Biochemist: The target is the CMP domain of human DNA-binding protein SATB2: GLMIPVFCVVEQLDGSLEYDNREEHAEFVLVRKDVLFSQLVETALLALGYSHSSAAQAQGIIKLGRWNPLPLSYVTDAPDATVADMLQDVYHVVTLKIQLQS

The starting antibody Fv, numbered sequentially along each chain, is: VH: QITLKESGPTLVKPTQTLTLTCTFSGFDIRKKIVVASWIRQPPGKALEWLASIYLNNATENNPSLKSRLTVTKDTSKNQVVLTMTNMDPVDTATYYCARDLDGGLEQEVFAVWGQGTLVTVSS VL: DIQMTQSPSSLSTSVGDRVTITCRASQGINNYLAWYQQKPGKAPKLLIYAASSLQSGVASRFSGSGSGTDFTFTISSLQPEDVATYFCQQGYRAPFTFGQGTKLEIK

Folding the sequences together gives this model.
């Protein structure tokens, strides 16, 4: 199809103390194949219903299989690389970890 | 079609440093999660994995070669480079570069191989 | 290091016969086992990965099974073009290691 499922874990850092307030929202997000890889975090957050301002400011790291998580810029520096270019063959072992700050 | 081609010297003298280049064609290595590996095969003998290069230039080297190996990527040239120091006649082999099946994310499987280049180490 | 032991080291059989080659790992490797075909003067060709998954473009007469330490590669009906040396390879833990190979010939 035209979409790739990306497993996203969104962690809210602000607002609550040490109780059960380290909530993570974990779900698959469908992302269009032609979305630029550099825009993956923002696109995923918008699809999950976060505000444009939060989505535009968020940073994320990507867990690829057995390797340590990396910032997305460490995966590729090609400005025209798409989500499909990078993830189409490996999305089943990918986790996008996003940290939000208020 | 993705293809790989090894290039470099075919004859080196003992103690010299070997540099081999693997050139990728058919795609831009910046636009794939690319794991490239070097494997060698002495004449008539089994294959031996030498090294792999992963995302962010992280590498794994076969410990039997005692850090004689360096693998780097030059993404602007679509290349991966193997350097092997202190060559010895026992290092005579066909050297292959290979691309791993799924970027090596779960397991190492060598899906696409270059044609190989024979390197002879002799005085 | 994980040692890969293949059996037999050579095999001679007839066109149409079923061929079975085994590979044993010295420790558990889950299903991270690949099989390759290599003809003289050529690079290896991937046939099977993840113990039993057939690589794209590979004939259906080739198959693999097993997990843990014991693995089997099968050619259901040997064809003349299958004359080659076959290698298993573990992809579980570095150093990634190959079996010594099985040379397959036709009687």
């Amino acid at each position: 199809g035209l979409m790739i499922p990306v497993f996203c874990v969104v962690e809210q850092l602000d607002g609550s103390l040490e109780y059960d307030n380290r909530e993570e929202h974990a779900e698959f997000v469908l992302v269009r194949k032609d979305v630029l890889f550099s825009q993956l975090v923002e696109t995923a957050l918008l699809a999950l219903g976060y505000s444009h301002s939060s989505a535009a400011q968020a940073q994320g790291i990507i867990k690829l299989g057995r390797w340590n998580p990396l910032p997305l810029s460490y995966v590729t520096d090609a400005p025209d690389a798409t989500v499909a270019d990078m993830l189409q063959d490996v999305y089943h072992v990918v986790t996008l970890k996003i940290q939000l700050q208020s | 079609q993705i293809t790989l081609k090894e290039s470099g010297p075919t004859l080196v003298k003992p103690t010299q440093t070997l540099t081999l280049t693997c050139t990728f064609s058919g795609f831009d290595i910046r636009k794939k999660i690319v794991v490239a590996s070097w494997i060698r095969q002495p004449p008539g003998k089994a294959l031996e994995w030498l090294a792999s290069i992963y995302l962010n230039n992280a590498t794994e080297n076969n410990p039997s070669l005692k850090s004689r190996l360096t693998v780097t990527k030059d993404t602007s040239k679509n290349q991966v480079v193997l350097t092997m120091t202190n060559m010895d006649p026992v290092d005579t082999a066909t050297y292959y570069c290979a691309r791993d099946l799924d970027g090596g994310l779960e397991q190492e499987v060598f899906a696409v191989w270059g044609q190989g280049t024979l390197v002879t180490v002799s005085s | 290091d994980i040692q890969m032991t293949q059996s037999p080291s050579s095999l001679s059989t007839s066109v149409g016969d079923r061929v079975t080659i085994t590979c044993r790992a010295s420790q558990g490797i889950n299903n991270y086992l690949a099989w390759y075909q290599q003809k003289p003067g050529k690079a290896p060709k991937l046939l099977i990965y993840a113990a039993s998954s057939l690589q794209s473009g590979v004939a259906s007469r080739f198959s693999g099974s097993g997990s843990g330490t014991d693995f089997t590669f099968t050619i259901s009906s040997l064809q003349p073009e299958d004359v080659a040396t076959y290698f298993c390879q573990q992809g579980y833990r570095a150093p990634f290691t190959f079996g010594q190979g099985t040379k397959l010939e036709i009687k």

Structural biologist: The structures and changes in binding we discuss are all predictions, not measurements.

Biochemist: What does heavy L105I, in CDR-H3, do?

Structural biologist: It probably scores below the starting design, which remains our template. Both residues make a backbone hydrogen bond with target R66 and lie against target L64 and V90, but isoleucine touches target G65 in place of V93. Branching closer to the backbone may suit this hydrophobic patch less well.

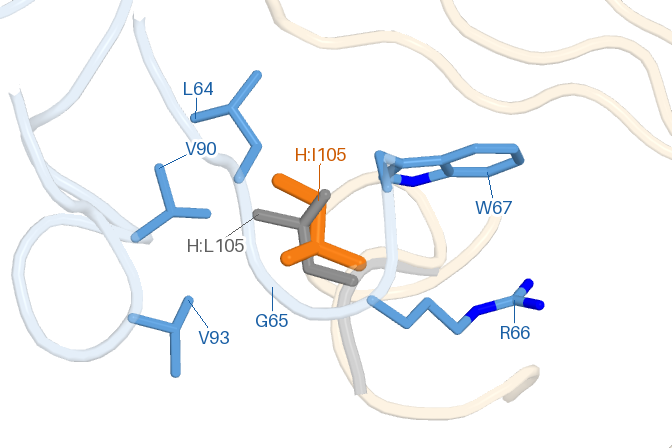
Heavy L105I, with the old side chain in gray, the new one in orange and target residues, including L64, R66, V90 and V93, in blue. Only one of the repeated predictions is pictured each time, with dashes for its possible hydrogen bonds; a bond that most other predictions lack is treated as absent in the text.

Biochemist: And heavy D102T, in the same loop?

Structural biologist: Predicted binding is probably reduced, so the template stands. Aspartate only grazes target V90, whereas threonine rests against target D89. New contacts appear along the loop, but heavy G104 loses its backbone hydrogen bond to target R66, heavy I33 leaves target L64, and heavy R30 leaves target A78. Those losses may outweigh the gains.

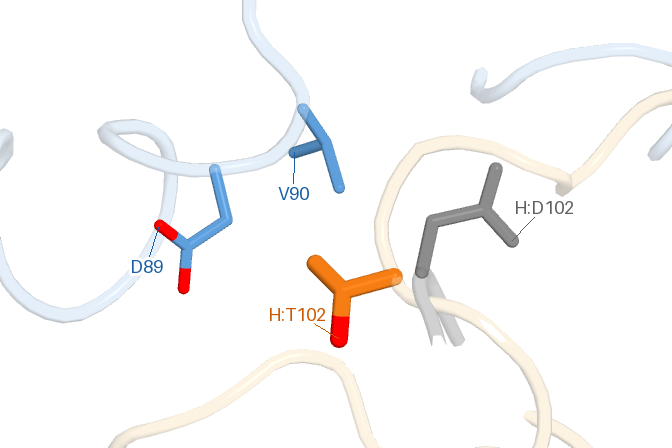
Heavy D102T beside target D89 and V90.

Biochemist: How does heavy N56L, in CDR-H2, fare?

Structural biologist: The modelled interface improves, and this candidate becomes the template. Asparagine touches just target Y74. Leucine keeps that contact, reaches target T76 and D77, and forms a backbone-to-backbone hydrogen bond with Y74. Heavy E60 also meets target W67. A leucine side chain cannot hydrogen bond, so it may help by seating the loop where the backbones can pair.

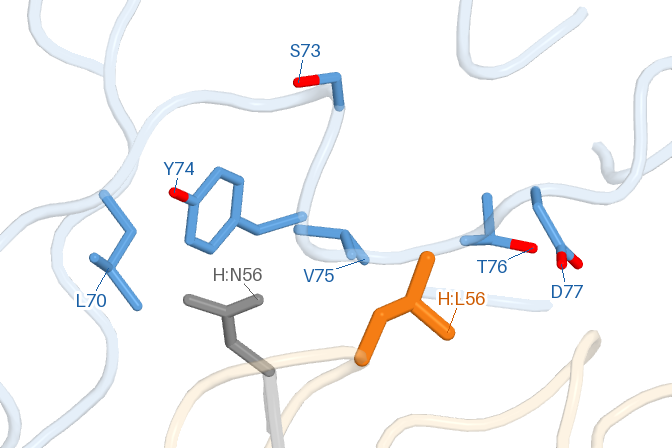
Heavy N56L with target Y74, V75, T76 and D77.

Biochemist: What about heavy R30L, in CDR-H1?

Structural biologist: Predicted binding is essentially unchanged, and the template keeps arginine. Leucine gives up contact with target D77 but preserves the backbone hydrogen bond to target T76 and the packing against target A78. Neither requires a charged side chain, which may explain the tolerance.

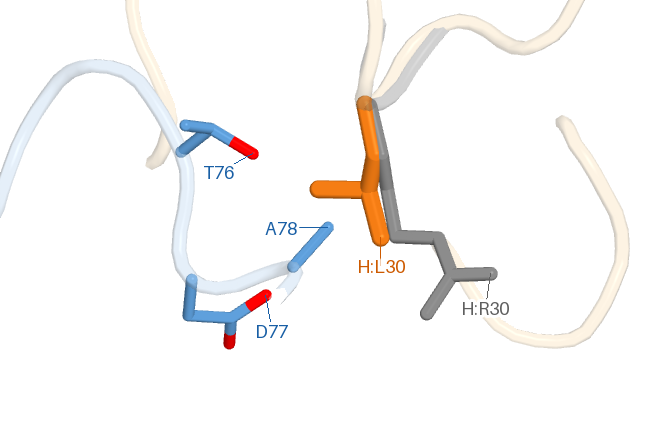
Heavy R30L next to target T76, D77 and A78.

Biochemist: What happens with heavy L55W, in CDR-H2?

Structural biologist: It comes out about level in the prediction and is not carried forward. Leucine sits against target L64, L70 and V75. Tryptophan covers these and adds target W67, but heavy L56 loses its backbone hydrogen bond with target Y74. The patch seems to accept a larger hydrophobic group, with gains and losses perhaps cancelling.

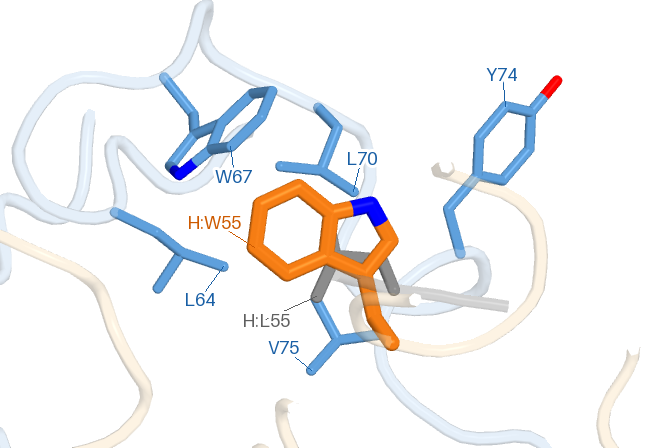
Heavy L55W among target L64, W67, L70, Y74 and V75.

Biochemist: And heavy Q107D, in CDR-H3?

Structural biologist: This candidate scores about the same as the template, which stays. Neither residue holds a lasting contact with the target, so the added charge presumably has little to act on.

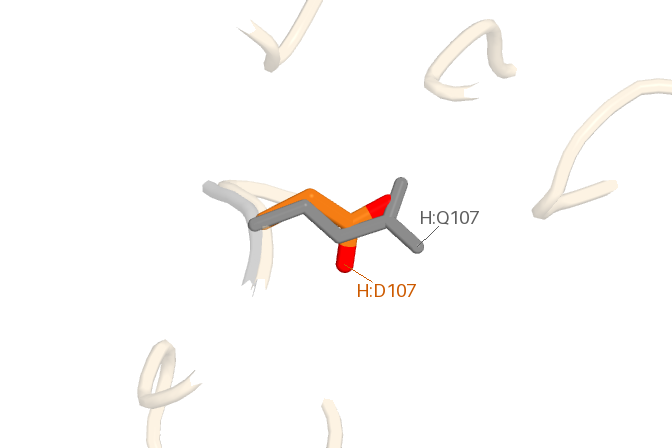
Heavy Q107D, with no target residue near enough to be drawn.

Biochemist: What does heavy N57D do in CDR-H2?

Structural biologist: The modelled interface holds steady, and we keep asparagine. Aspartate turns a glancing contact with target Y74 into a fuller one, and heavy K31 and V35 gain some packing, without a net benefit. The side chains are close in size and shape, which may make them interchangeable here.

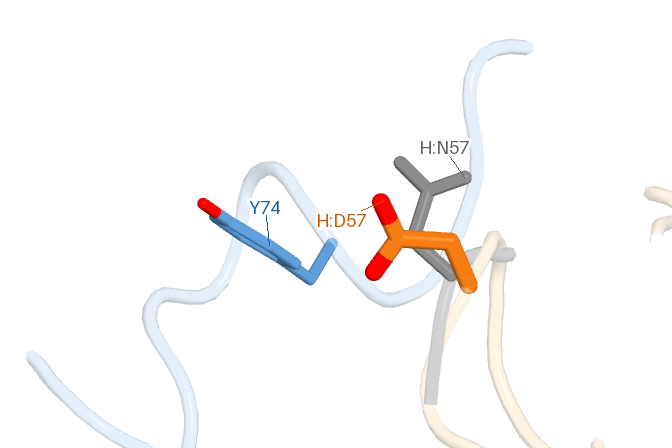
Heavy N57D beside target Y74.

Biochemist: Suppose heavy K31R, in CDR-H1, comes together with light R93S, in CDR-L3?

Structural biologist: That candidate is a better predicted binder, and both substitutions enter the template. Lysine forms a salt bridge with target D80 and touches target A78 and D85. Arginine lets go of A78 but bridges to both D80 and D85, as its broad guanidinium group is well shaped to do. Light position 93 has no stable target contact before or after. The added salt bridge is a plausible cause, but neither substitution appears alone, so the credit cannot be assigned.

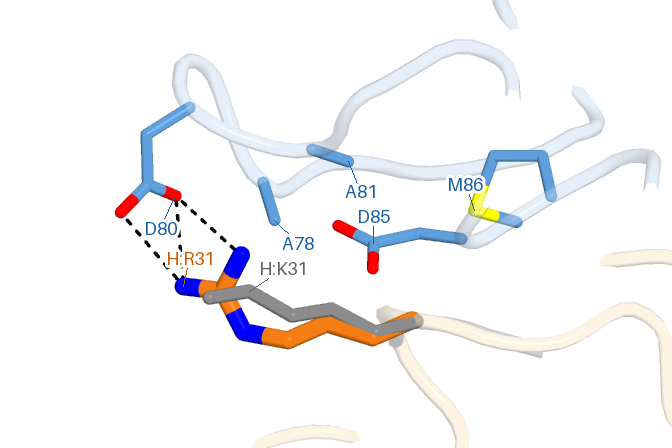
Heavy K31R with target A78, D80 and D85.

Biochemist: How about heavy R30K, next door?

Structural biologist: It scores below the template, so arginine stays. Lysine retains the backbone hydrogen bond to target T76 and the contact with target A78, but loses target D77. Leucine loses D77 too without penalty, so that alone is an unlikely explanation. Here, heavy framework T75 also parts from D77, and heavy L105 from target L64, and these wider changes may matter more.

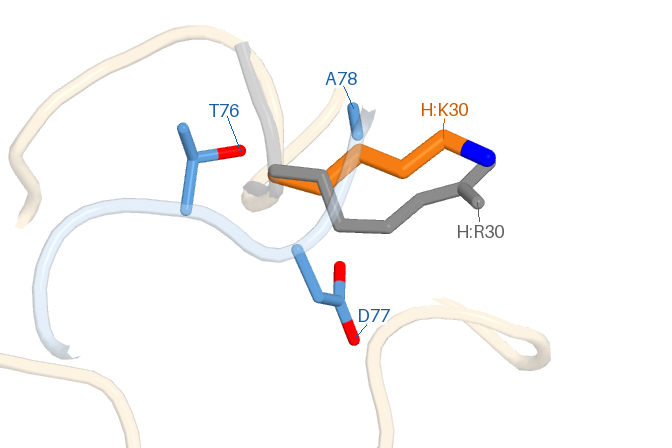
Heavy R30K alongside target T76, D77 and A78.

Biochemist: What comes of heavy G104E, in CDR-H3?

Structural biologist: Predicted binding is improved, and the template takes on the glutamate. In this comparison neither residue touches the target consistently, so the contacts do not explain the result. Replacing glycine might restrain the loop, but that is conjecture.

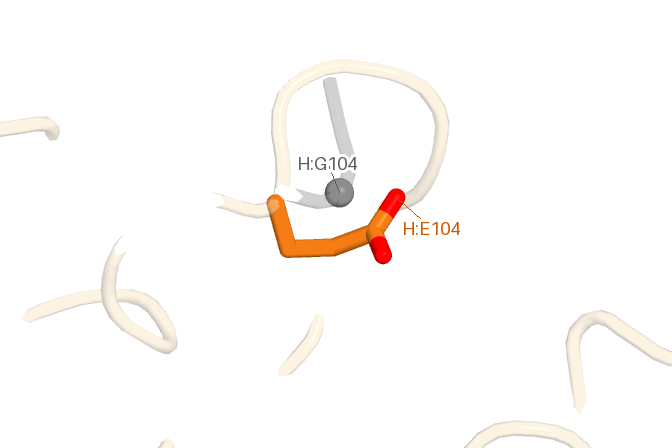
Heavy G104E, with no target residue close enough to show.

Biochemist: And heavy I33Y in CDR-H1, combined with heavy Y54V in CDR-H2?

Structural biologist: The modelled interface deteriorates, and neither substitution is kept. Heavy I33 nestles against target L64, V75 and M86, while tyrosine there reaches only target V90. Salt bridges from heavy R31 to target D85 and from heavy K32 to target D89 also disappear. Heavy position 54 contacts target W67 with either side chain. The bulky ring at 33 may displace CDR-H1, though the paired change prevents us from blaming it alone.

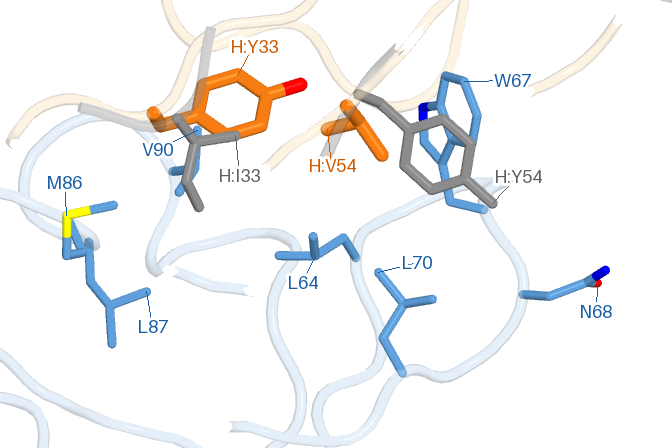
Heavy I33Y and Y54V with target L64, W67, M86 and V90.

Biochemist: Where does heavy L55E, in CDR-H2, land?

Structural biologist: It comes out behind in the prediction, so leucine remains. Glutamate still lies against target L64, L70 and V75 but loses target Y74. Burying a carboxylate among hydrophobic groups is costly, and new hydrogen bonds elsewhere apparently do not compensate. Since tryptophan is tolerated, this position seems to care more about hydrophobicity than exact size.

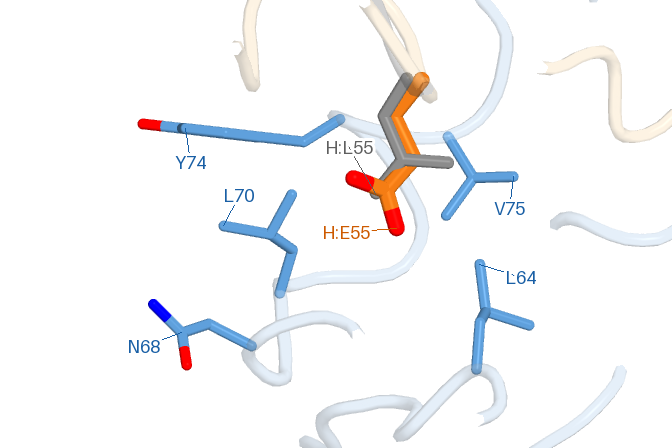
Heavy L55E among target L64, L70, Y74 and V75.

Biochemist: What about heavy E60S, further along CDR-H2?

Structural biologist: This is a poorer predicted binder, and the template is retained. Glutamate forms a salt bridge with target R66, while the short, neutral serine makes no persistent target contact. Losing that charge pairing is the likely cost, although heavy I33 also slips off target M86.

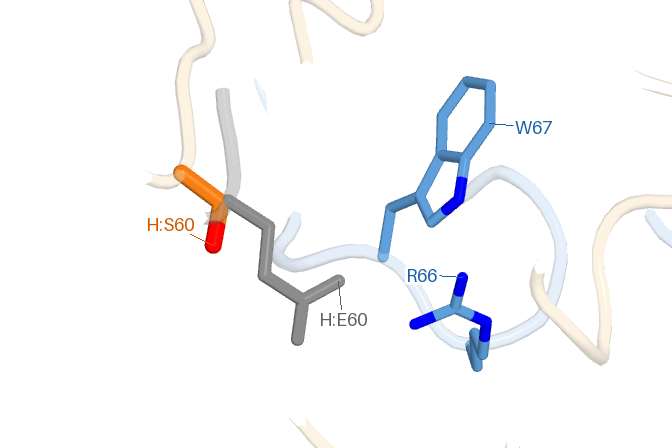
Heavy E60S near target R66 and W67.

Biochemist: And heavy E60V?

Structural biologist: It probably scores below the template, so glutamate stays. Valine likewise gives up the salt bridge and finds no regular partner, and heavy I33 again loses target M86. The backbone of light G91 gains a hydrogen bond to target R66, seemingly not enough. With both a polar and a hydrophobic replacement appearing to fall short, the negative charge looks like the useful feature.

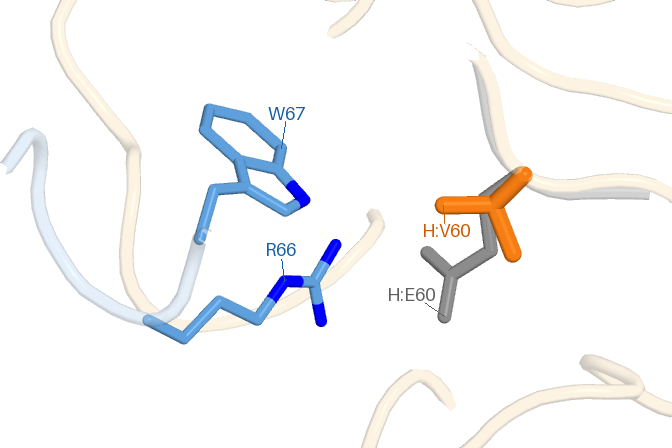
Heavy E60V near target R66 and W67.

Biochemist: How does heavy Y54I, in CDR-H2, compare?

Structural biologist: It comes out ahead in the prediction and becomes the template. Isoleucine lies against target W67, as tyrosine does, while heavy S52 now meets W67 too and heavy I33 reaches target V90. A more compact hydrophobic side chain may let its neighbours settle closer. The candidate with valine here also gains the S52 contact, but its accompanying heavy I33Y may mask any benefit.

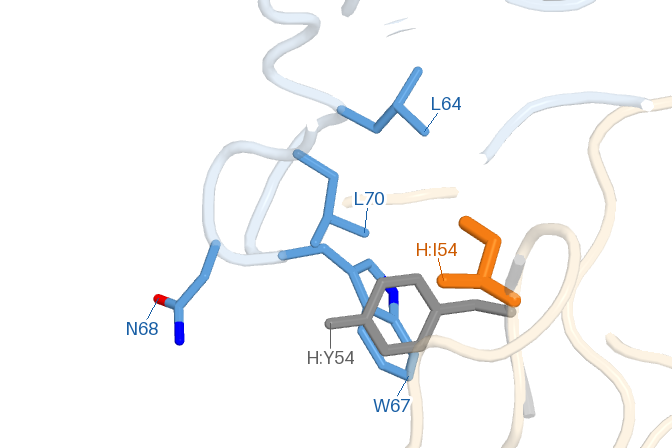
Heavy Y54I with target L64, W67, N68 and L70.

Biochemist: Which design is best overall?

Structural biologist: The one carrying heavy K31R, Y54I, N56L and G104E with light R93S. It is a far better predicted binder than the start, and its interface is modelled with confidence. Its sequence is: VH: QITLKESGPTLVKPTQTLTLTCTFSGFDIRRKIVVASWIRQPPGKALEWLASIILLNATENNPSLKSRLTVTKDTSKNQVVLTMTNMDPVDTATYYCARDLDGELEQEVFAVWGQGTLVTVSS VL: DIQMTQSPSSLSTSVGDRVTITCRASQGINNYLAWYQQKPGKAPKLLIYAASSLQSGVASRFSGSGSGTDFTFTISSLQPEDVATYFCQQGYSAPFTFGQGTKLEIK

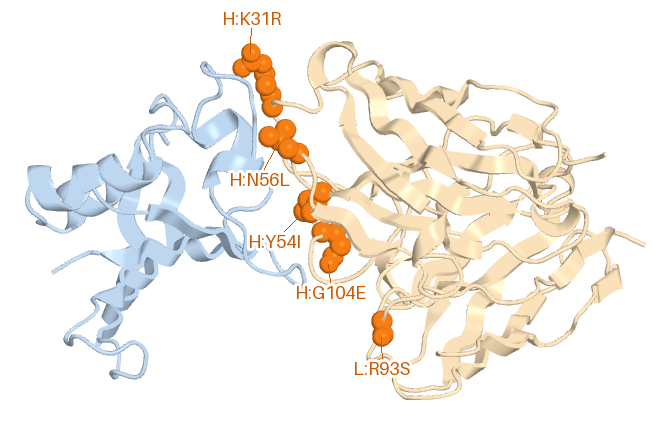
The whole final complex, with the target in pale blue, the binder in pale orange and side chains that differ from the start as orange spheres.

Biochemist: So what does this target want from a binder?

Structural biologist: The predictions favor a hydrophobic centre with matched charges around it, supplied mostly by the heavy chain. Heavy I33, L55 and L105 gather around target L64 and between them cover target L70, V75, M86, V90 and V93. Aliphatic side chains also suit heavy 54, where isoleucine meets target W67, and heavy 56, where leucine lies along target Y74, T76 and D77. Backbone hydrogen bonds tie heavy R30, L56 and L105 to target T76, Y74 and R66, respectively.

Around that centre, the favored pattern sets basic heavy R31 against target D80 and D85, basic heavy K32 against target D89, and acidic heavy E60 and E108 against target R66. Glutamate is preferred to glycine at heavy 104 for reasons the contacts leave open, and heavy R31 and light S93 are supported only as a pair.

The predictions argue against an acid at heavy 55, lysine at heavy 30, removing the charge at heavy 60, and combining heavy I33Y with Y54V. With less certainty, they also disfavor isoleucine at heavy 105 and threonine at heavy 102.